# Substitutions in a nanobody modelled against MutT

A phenylalanine in a short loop, next to an aspartate and a glycine, was the most distinctive residue of the site studied on the DNA mismatch repair protein MutT. The binder was a nanobody, numbered here sequentially along its chain. Structures and outcomes alike reflect a computer model's reading of the interface, and none was measured in a laboratory.

Target sequence: MKVSTLCYINDGFKTLMLHRTKKENDMHKGKWNGLGGKLESGESPEECVKREVFEESGLKISSPILRGIITFPEFDTQNDWLVFIYTTNKFKGKLIESDEGDLDWIPNQKINTLNLWEGDKIFMEWLQKEKFFSAKFIYKKGVLKNYNVIFY

Starting nanobody: QVQLQESGGGLVQAGGSLRLSCAASGRLSSLYLVGWFRQAPGKEREFVTAINVKGDSTNYADSVKGRFTISRDNAKNTAYLQMNSLKPEDTAVYYCAGTRVFATGNPGTWSYWGQGTQVTVSS

The predicted pose of the binder on its target:
């Protein structure tokens, strides 16, 4: 099982998104994502999300809020993925160039027009809720087939 | 939890001014946006304006641009709506609202709501 973090940094009107454009063997190529990556040995999810956001964007975030967890069975055909979903509106610094793609501040009302994973469109709506979510999203060949969610 | 309470509504003549306040019971800075919606009788609730947590970015509905100004005072845990050059069409219940993330002009993307305050603009 692979474990990762995903963070949406938002200033109120716009969300920082990464357009995955620069790596040939990226299963996310062409998609827009939040910022994040895999946990390293000995890391907590909070340590990981702060490190990954800094490495990818140059931004230092504080007080990331854990909104939920999502399991993606066989998302890359070989591995199950467990993803910790964070948001924050507290950040400092200047954006750097990402070697994974292009960073852009996307107006909130335009996020659903981006090339997102279909499941991302679903769980991003849950980020408005006060309750923590635990969900499972089943993809086959890049197509979302089914999902379920529990709100705590 | 953040609870929001509006004040400052009332009756005013066309061309007049009014200032609404929105007091928060929790930290106003915990909201990504604070804003105002309004609902006239028989109409759907509509977006008026919003301001971000830093107070350095705002958005206004076209119908109020140049006449209304939103502001916030995080130290007083309060947001304000200054309404100038009021028109009878501005008559509505005004709601203070707040959101956690990804808010748009759609009321359904906002999580926290005040009880509303009536603004009536007479001709």
């Amino acid at each position: 099982m692979k474990v990762s973090t995903l963070c949406y940094i938002n200033d109120g009107f716009k969300t920082l998104m990464l357009h995955r454009t620069k790596k040939e063997n990226d299963m996310h190529k062409g998609k827009w994502n939040g910022l994040g990556g895999k946990l390293e040995s000995g890391e907590s999810p909070e340590e990981c999300v702060k490190r990954e956001v800094f490495e990818e964007s140059g931004l230092k975030i504080s007080s990331p809020i854990l909104r939920g967890i999502i399991t993606f069975p066989e998302f890359d055909t070989q591995n199950d993925w467990l993803v910790f979903i964070y948001t924050t509106n507290k950040f400092k610094g200047k954006l750097i160039e990402s070697d994974e793609g292009d960073l852009d501040w996307i107006p909130n009302q335009k996020i659903n027009t981006l090339n997102l994973w279909e499941g991302d469109k679903i769980f991003m709506e849950w980020l408005q809720k006060e309750k923590f979510f635990s969900a499972k999203f089943i993809y086959k060949k890049g197509v979302l087939k089914n999902y379920n969610v529990i709100f705590y | 939890q953040v609870q929001l309470q509006e004040s400052g509504g009332g009756l005013v003549q066309a061309g007049g001014s009014l200032r609404l306040s929105c007091a928060a019971s929790g930290r106003l800075s915990s909201l990504y946006l604070v804003g105002w919606f309004r609902q006239a009788p028989g109409k759907e609730r509509e977006f008026v304006t919003a301001i971000n947590v830093k107070g350095d970015s705002t958005n206004y509905a076209d119908s109020v641009k140049g006449r209304f100004t939103i502001s916030r005072d995080n130290a007083k845990n309060t947001a304000y709506l200054q309404m100038n050059s009021l028109k009878p069409e501005d008559t509505a219940v005004y709601y203070c609202a707040g959101t956690r993330v990804f808010a748009t002009g759609n009321p359904g993307t906002w999580s926290y709501w005040g009880q509303g305050t009536q603004v009536t603009v007479s001709s």

Initially, that phenylalanine, the target's Phe13, lay against the binder's Leu33 in CDR1 and Ala50, Ser57 and Asn59 in CDR2, while CDR3 reached neighbouring helices and strands. Each round altered the best design so far, called the template.

## Round 1: Tyr32Phe

Tyr32Phe, in CDR1, was level with the template by the score and was not kept. Tyrosine had hydrogen-bonded to the target's Thr87 and the backbone of Thr88 and Asn89. Phenylalanine, lacking the hydroxyl, made none of these bonds but packed against Asn10, Asp11, Gly12 and Asn89, which may have compensated.

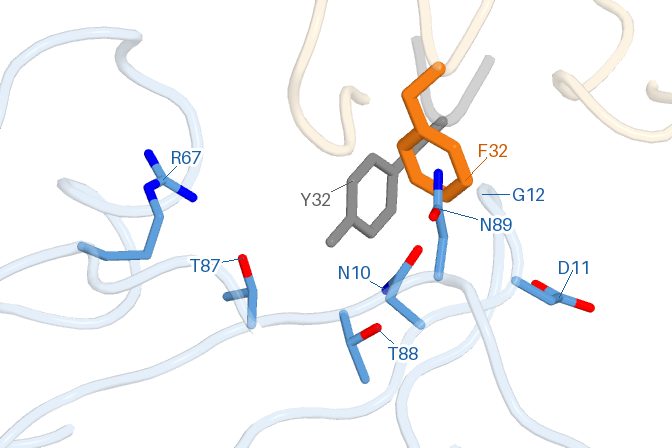
Tyr32Phe near the target's Asn10, Thr87 and Asn89, with the old side chain gray, the new one orange and target residues blue. In every panel, a dashed line is a polar contact in that particular model; the text counts only contacts that most of the models share.

## Round 2: Ser57Ala

Ser57Ala was superior by the score and entered the template. Both residues packed on the target's Phe13, and a nonpolar methyl plausibly suited the ring better than a hydroxyl. Distant contacts also shifted: the binder's Val101 gained the target's Lys129 and Glu130, while its Tyr32 lost the bond to Thr87.

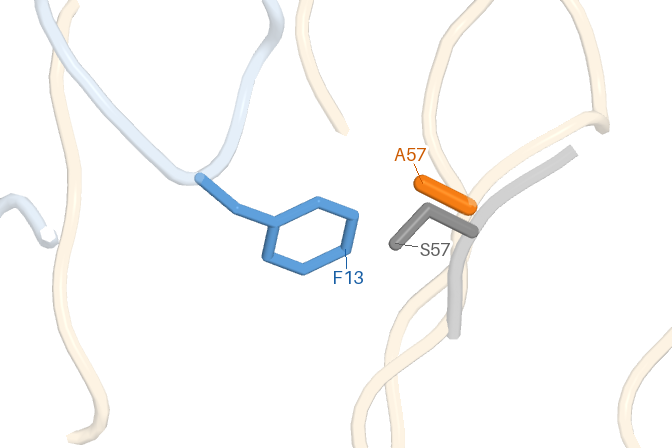
Ser57Ala beside the target's Phe13.

## Round 3: Lys54Arg

Lys54Arg, in CDR2, made no appreciable difference and was set aside. Lysine had no stable partner, whereas arginine hydrogen-bonded to the target's backbone at Phe91, and the binder's Tyr32 regained Thr87. These added bonds brought no evident advantage.

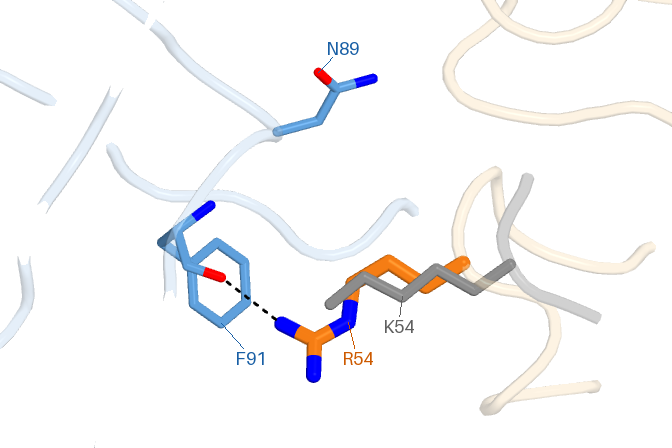
Lys54Arg with the target's Asn89 and Phe91.

## Round 4: Ala50Ser

Ala50Ser was far inferior by the score, and the template stood. Alanine had rested on the target's Phe13, but the variant could not be placed with confidence. A hydroxyl may have been poorly accommodated against the ring.

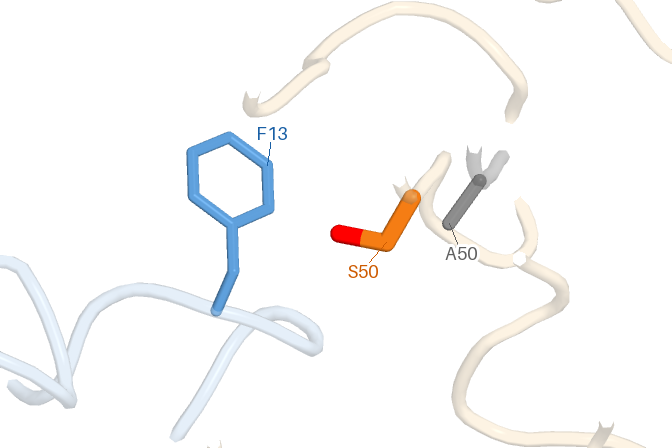
Ala50Ser next to the target's Phe13.

## Round 5: Leu33Met

With Leu33Met the design was again markedly inferior and was discarded. Leucine had covered the target's Gly12 and Phe13, whereas methionine yielded no reliable complex. Since both are hydrophobic, leucine's branched shape probably mattered.

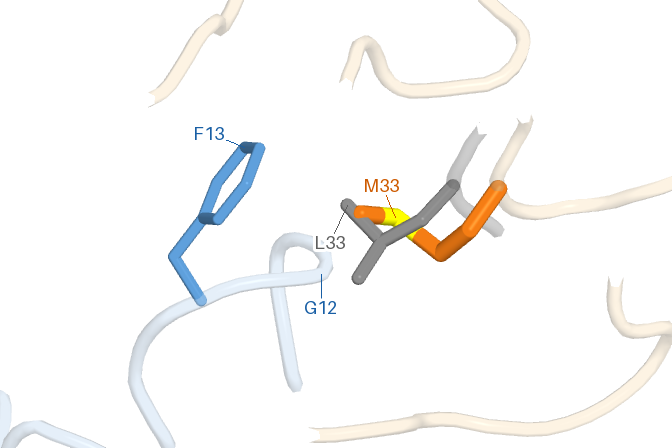
Leu33Met at the target's Gly12 and Phe13.

## Round 6: Ala50Leu and Thr58Gly

Together, Ala50Leu and Thr58Gly proved inferior and were not retained. Leucine still packed on the target's Phe13 and position 58 still only grazed it, but the binder's Ala57 and Asn59 lost the ring. Either leucine's bulk or glycine's flexibility could have unsettled CDR2.

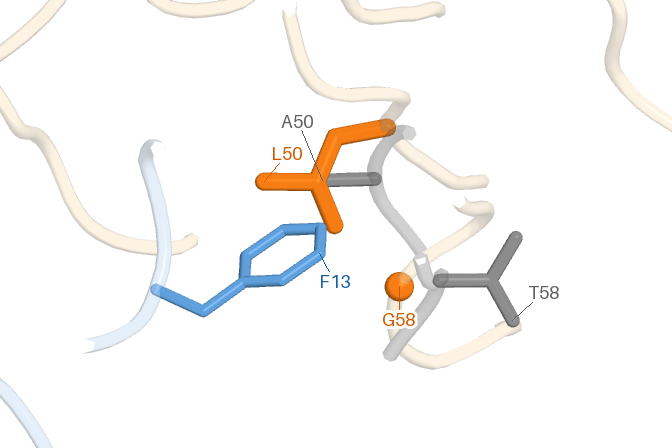
Ala50Leu and Thr58Gly around the target's Phe13.

## Round 7: Ala50Tyr

The score put Ala50Tyr far below the template, which remained. Alanine's contact with the target's Phe13 gave way to an uncertain pose. Alongside the serine result, this suggested a snug, nonpolar space with little room for a second ring.

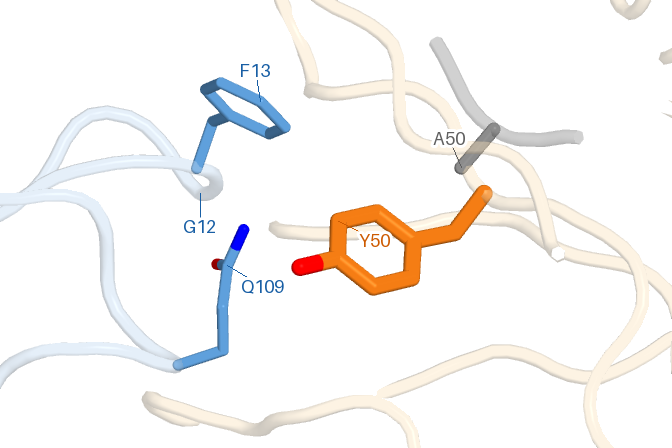
Ala50Tyr with the target's Gly12, Phe13 and Gln109.

## Round 8: Tyr32Glu

Tyr32Glu was inferior and was dropped. Glutamate kept tyrosine's packing on the target's Asn89 and added a hydrogen bond to it, but the binder's Val101 left Lys129 and Glu130. A negative charge near the target's Asp11 may have been a poor exchange for an aromatic ring.

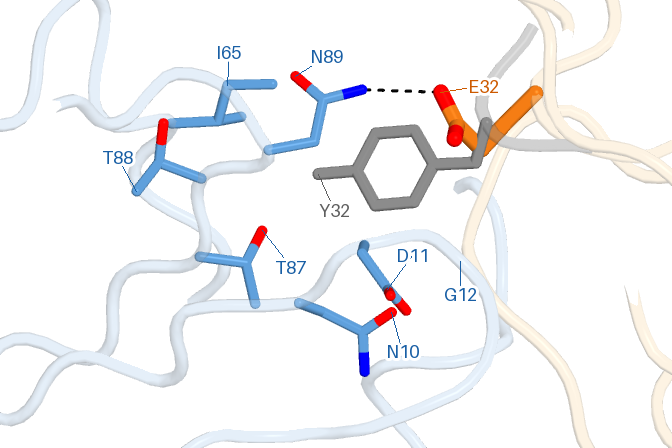
Tyr32Glu among the target's Asp11, Thr87 and Asn89.

## Round 9: Arg100Ile and Phe102Ser

The CDR3 pair Arg100Ile and Phe102Ser was inferior by the score, leaving the template unchanged. Isoleucine still touched the target's Glu130 but lacked arginine's salt bridge and main-chain hydrogen bond. Serine only brushed the surface where phenylalanine had packed on Asn10, Leu127 and Gln128. Losing the ring was a plausible cause, though neither substitution was isolated.

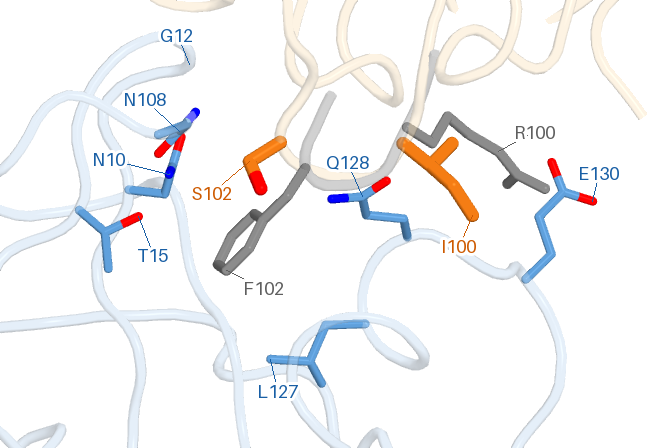
Arg100Ile and Phe102Ser with the target's Asn10, Leu127, Gln128 and Glu130.

## Round 10: Asn52Ile and Phe102Thr

Asn52Ile with Phe102Thr was greatly inferior and went no further. No dependable pose emerged. The pair removed both an amide that had bonded to the target's Asp11 backbone and the ring lying on Leu127, so either loss could have been responsible.

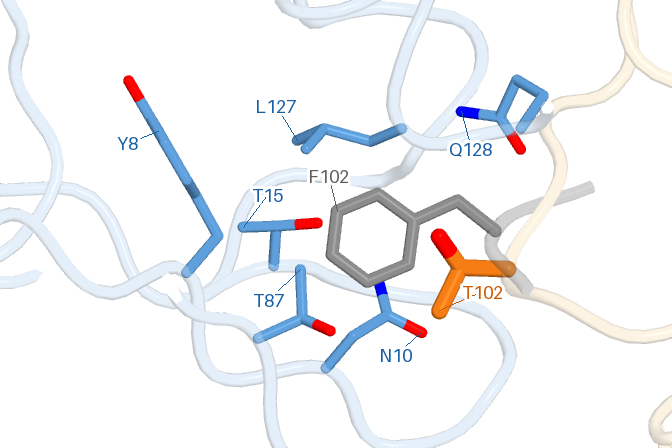
Phe102Thr near the target's Tyr8, Thr15 and Leu127.

## Round 11: Tyr32Arg and Tyr112Leu

Combining Tyr32Arg and Tyr112Leu gave a far inferior design, which was rejected. In the template, Tyr32 had packed on the target's Asn89 and Tyr112 had hydrogen-bonded to Glu130. Two aromatic contacts were removed at once, and the unresolved complex could not show which mattered more.

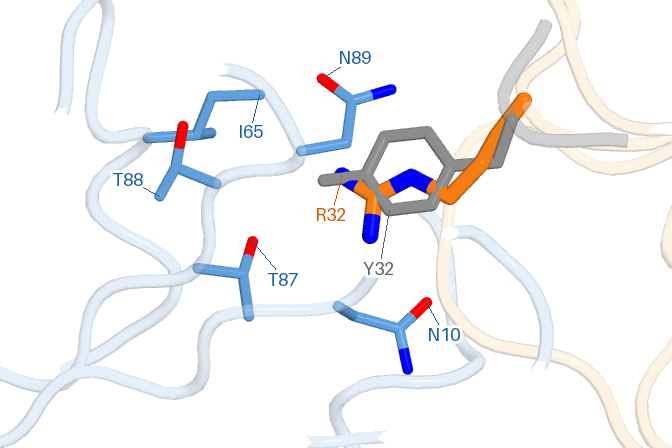
Tyr32Arg beside the target's Thr87, Thr88 and Asn89.

## Round 12: Lys54Arg and Phe102Tyr

Lys54Arg with Phe102Tyr was comparable to the template and did not replace it. Arginine, unlike lysine, packed on the target's Phe91. Tyrosine preserved phenylalanine's contacts, reached Asn108 and hydrogen-bonded to the Met124 backbone. Position 102 apparently accepted either ring.

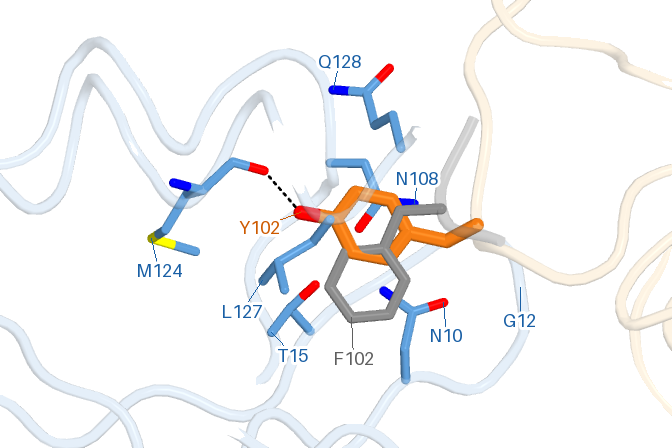
Phe102Tyr with the target's Asn108, Met124 and Leu127.

## Round 13: Lys54Arg and Val101Ile

Lys54Arg with Val101Ile was far superior by the score, and both were carried forward. Valine had faced the target's polar Arg67, Gln128, Lys129 and Glu130, whereas isoleucine packed on Asn10, Thr87 and Leu127, a setting likely kinder to a hydrocarbon. Arginine lay on the target's Asp11 and Phe91 and bonded to the backbone of Asn89 and Phe91, while the binder's Tyr32 recovered bonds to Thr87 and Thr88. Because Lys54Arg alone had been neutral, the gain seemed to require isoleucine, perhaps in cooperation with arginine.

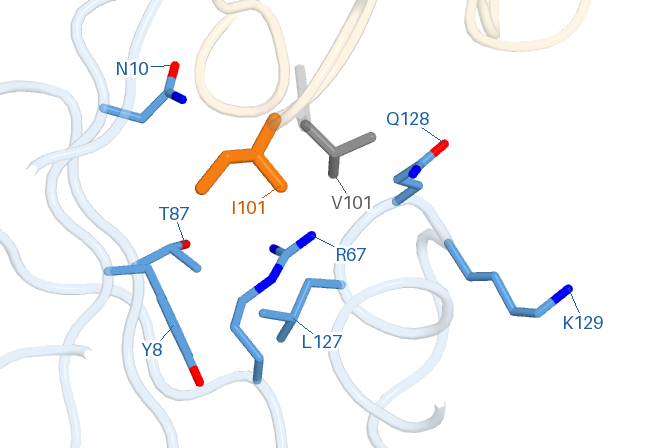
Val101Ile with the target's Asn10, Arg67, Thr87 and Leu127.

## Round 14: Ala50Met and Arg100Ala

Ala50Met with Arg100Ala was much inferior to this new template and was abandoned. The variant had no trustworthy pose. Methionine added bulk beside the target's Phe13, while alanine removed a side chain that had spanned Gln128 to Glu130. Earlier results made position 50 suspect, without proving it the cause.

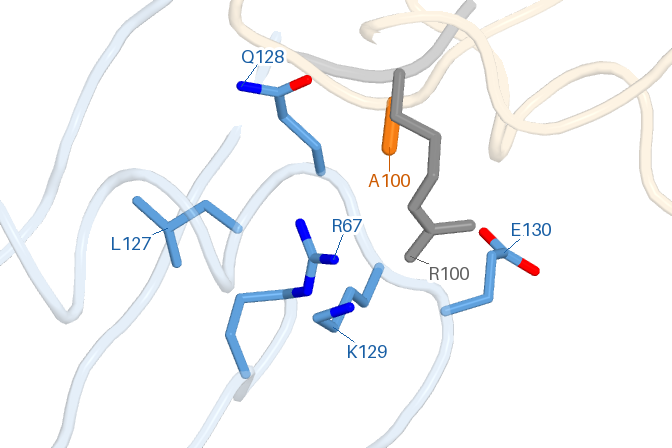
Arg100Ala near the target's Arg67, Gln128 and Glu130.

## Round 15: Thr109Ser

By the score, Thr109Ser in CDR3 was inferior, so threonine stayed. Both residues made only glancing contact with the target's Gln128, and the binder's Arg100 lost its packing on Lys129. These small changes did not explain the result.

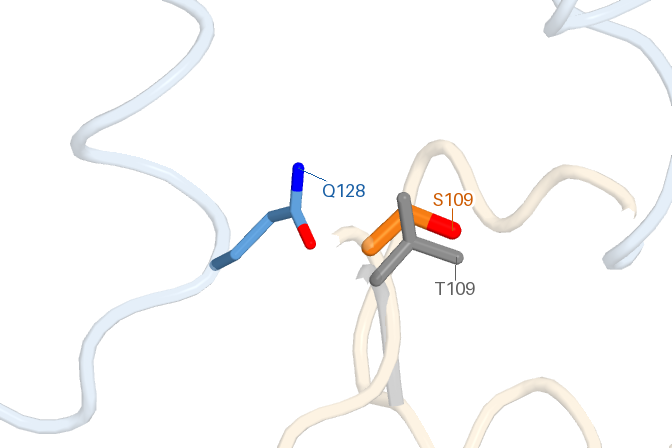
Thr109Ser beside the target's Gln128.

## Round 16: Tyr32His

Tyr32His was inferior by a wide margin and was not adopted. Histidine bonded to the target's Asn89 and Gly12 backbone but gave up tyrosine's contacts with Asn10, Thr87 and Thr88. In the binder, Asn52 also left the target's Phe13, and Arg54 left Asp11 and the Asn89 backbone. The smaller, more polar ring may have disturbed the seating of CDR2.

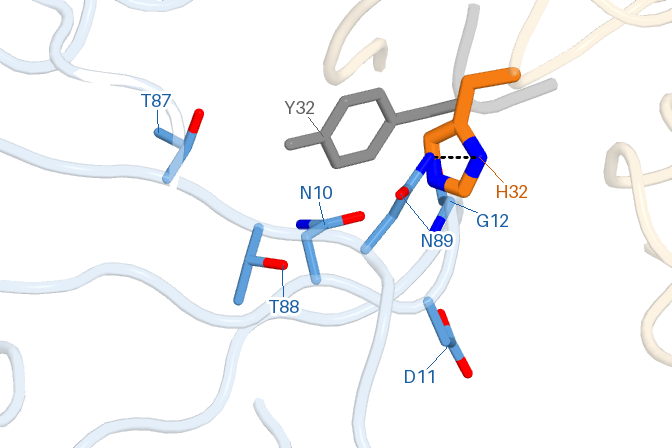
Tyr32His with the target's Gly12, Thr87, Thr88 and Asn89.

## Round 17: Arg100Thr

Arg100Thr was superior by the score and joined the template. Arginine had formed a salt bridge with the target's Glu130 but also sat near its positively charged Arg67. Threonine kept only the packing on Gln128 and the hydrogen bond to its backbone. Relief of charge repulsion may have outweighed the lost salt bridge.

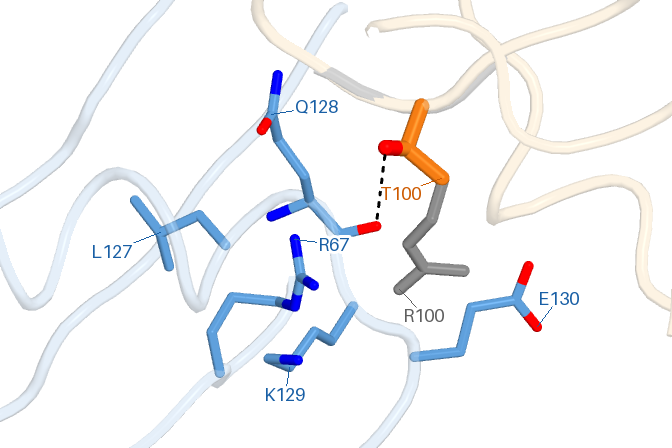
Arg100Thr with the target's Arg67, Gln128 and Glu130.

## Round 18: Asn52Tyr and Ile101His

Asn52Tyr with Ile101His was far inferior, and the template was retained. Asparagine had bonded to the target's Asp11 backbone and touched Phe13, while isoleucine had packed on Asn10, Thr87 and Leu127. Either new ring might have fitted poorly, but no convincing pose was available to tell.

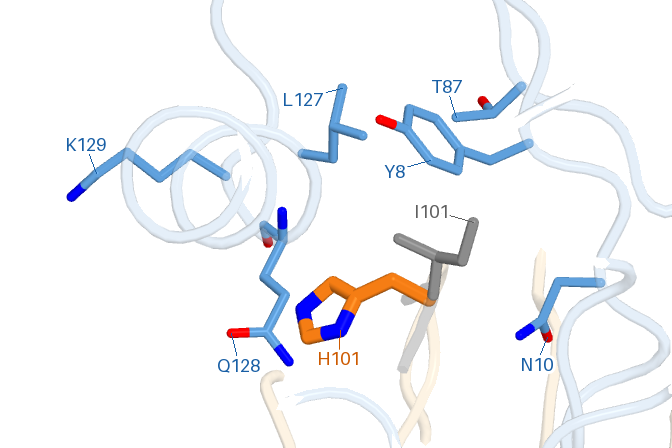
Ile101His, laid onto the template's pose, near the target's Asn10, Thr87 and Leu127.

## The resulting design

The best design, from round 17, carried Lys54Arg, Ser57Ala, Arg100Thr and Val101Ile. It was far superior to the starting nanobody by the score, with a confidently predicted interface.

Final nanobody: QVQLQESGGGLVQAGGSLRLSCAASGRLSSLYLVGWFRQAPGKEREFVTAINVRGDATNYADSVKGRFTISRDNAKNTAYLQMNSLKPEDTAVYYCAGTTIFATGNPGTWSYWGQGTQVTVSS

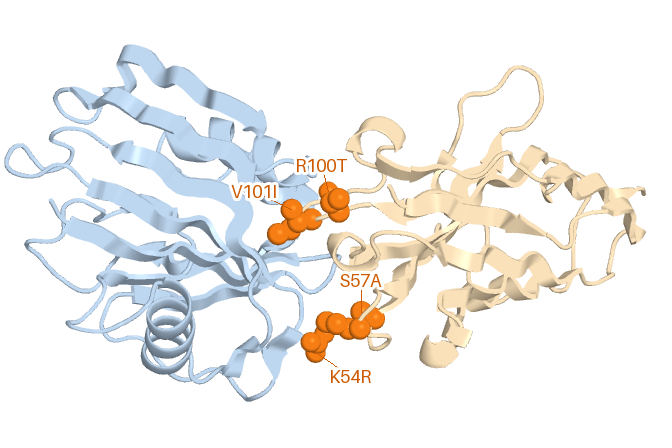
The final complex, with the target pale blue, the binder pale orange and side chains differing from the start as orange spheres.

## What the predictions favored

Around the target's Phe13, the predictions favored a close nonpolar fit from the binder's Leu33, Ala50 and Ala57. Every design replacing Leu33 or Ala50 was inferior, as were both paired changes that removed Asn52 and its bond to the target's Asp11 backbone. Near the target's Thr87 to Asn89, binder position 32 suited tyrosine, or phenylalanine in the starting design, rather than histidine or a charged residue. Arg54 bonded to the target's backbone nearby but gave no advantage alone.

In CDR3, the preferred arrangement placed Ile101 against the target's Asn10, Thr87 and Leu127, and an aromatic residue at 102, where phenylalanine met Tyr8, Ile111, Met124 and Leu127. Designs with small polar residues at 102 fared poorly. The binder's Thr109 was preferable to serine, and its Tyr112 remained the hydrogen-bonding partner of the target's Glu130. At position 100, the predictions favored neutral threonine over a positive charge beside the target's Arg67, even at the cost of a salt bridge.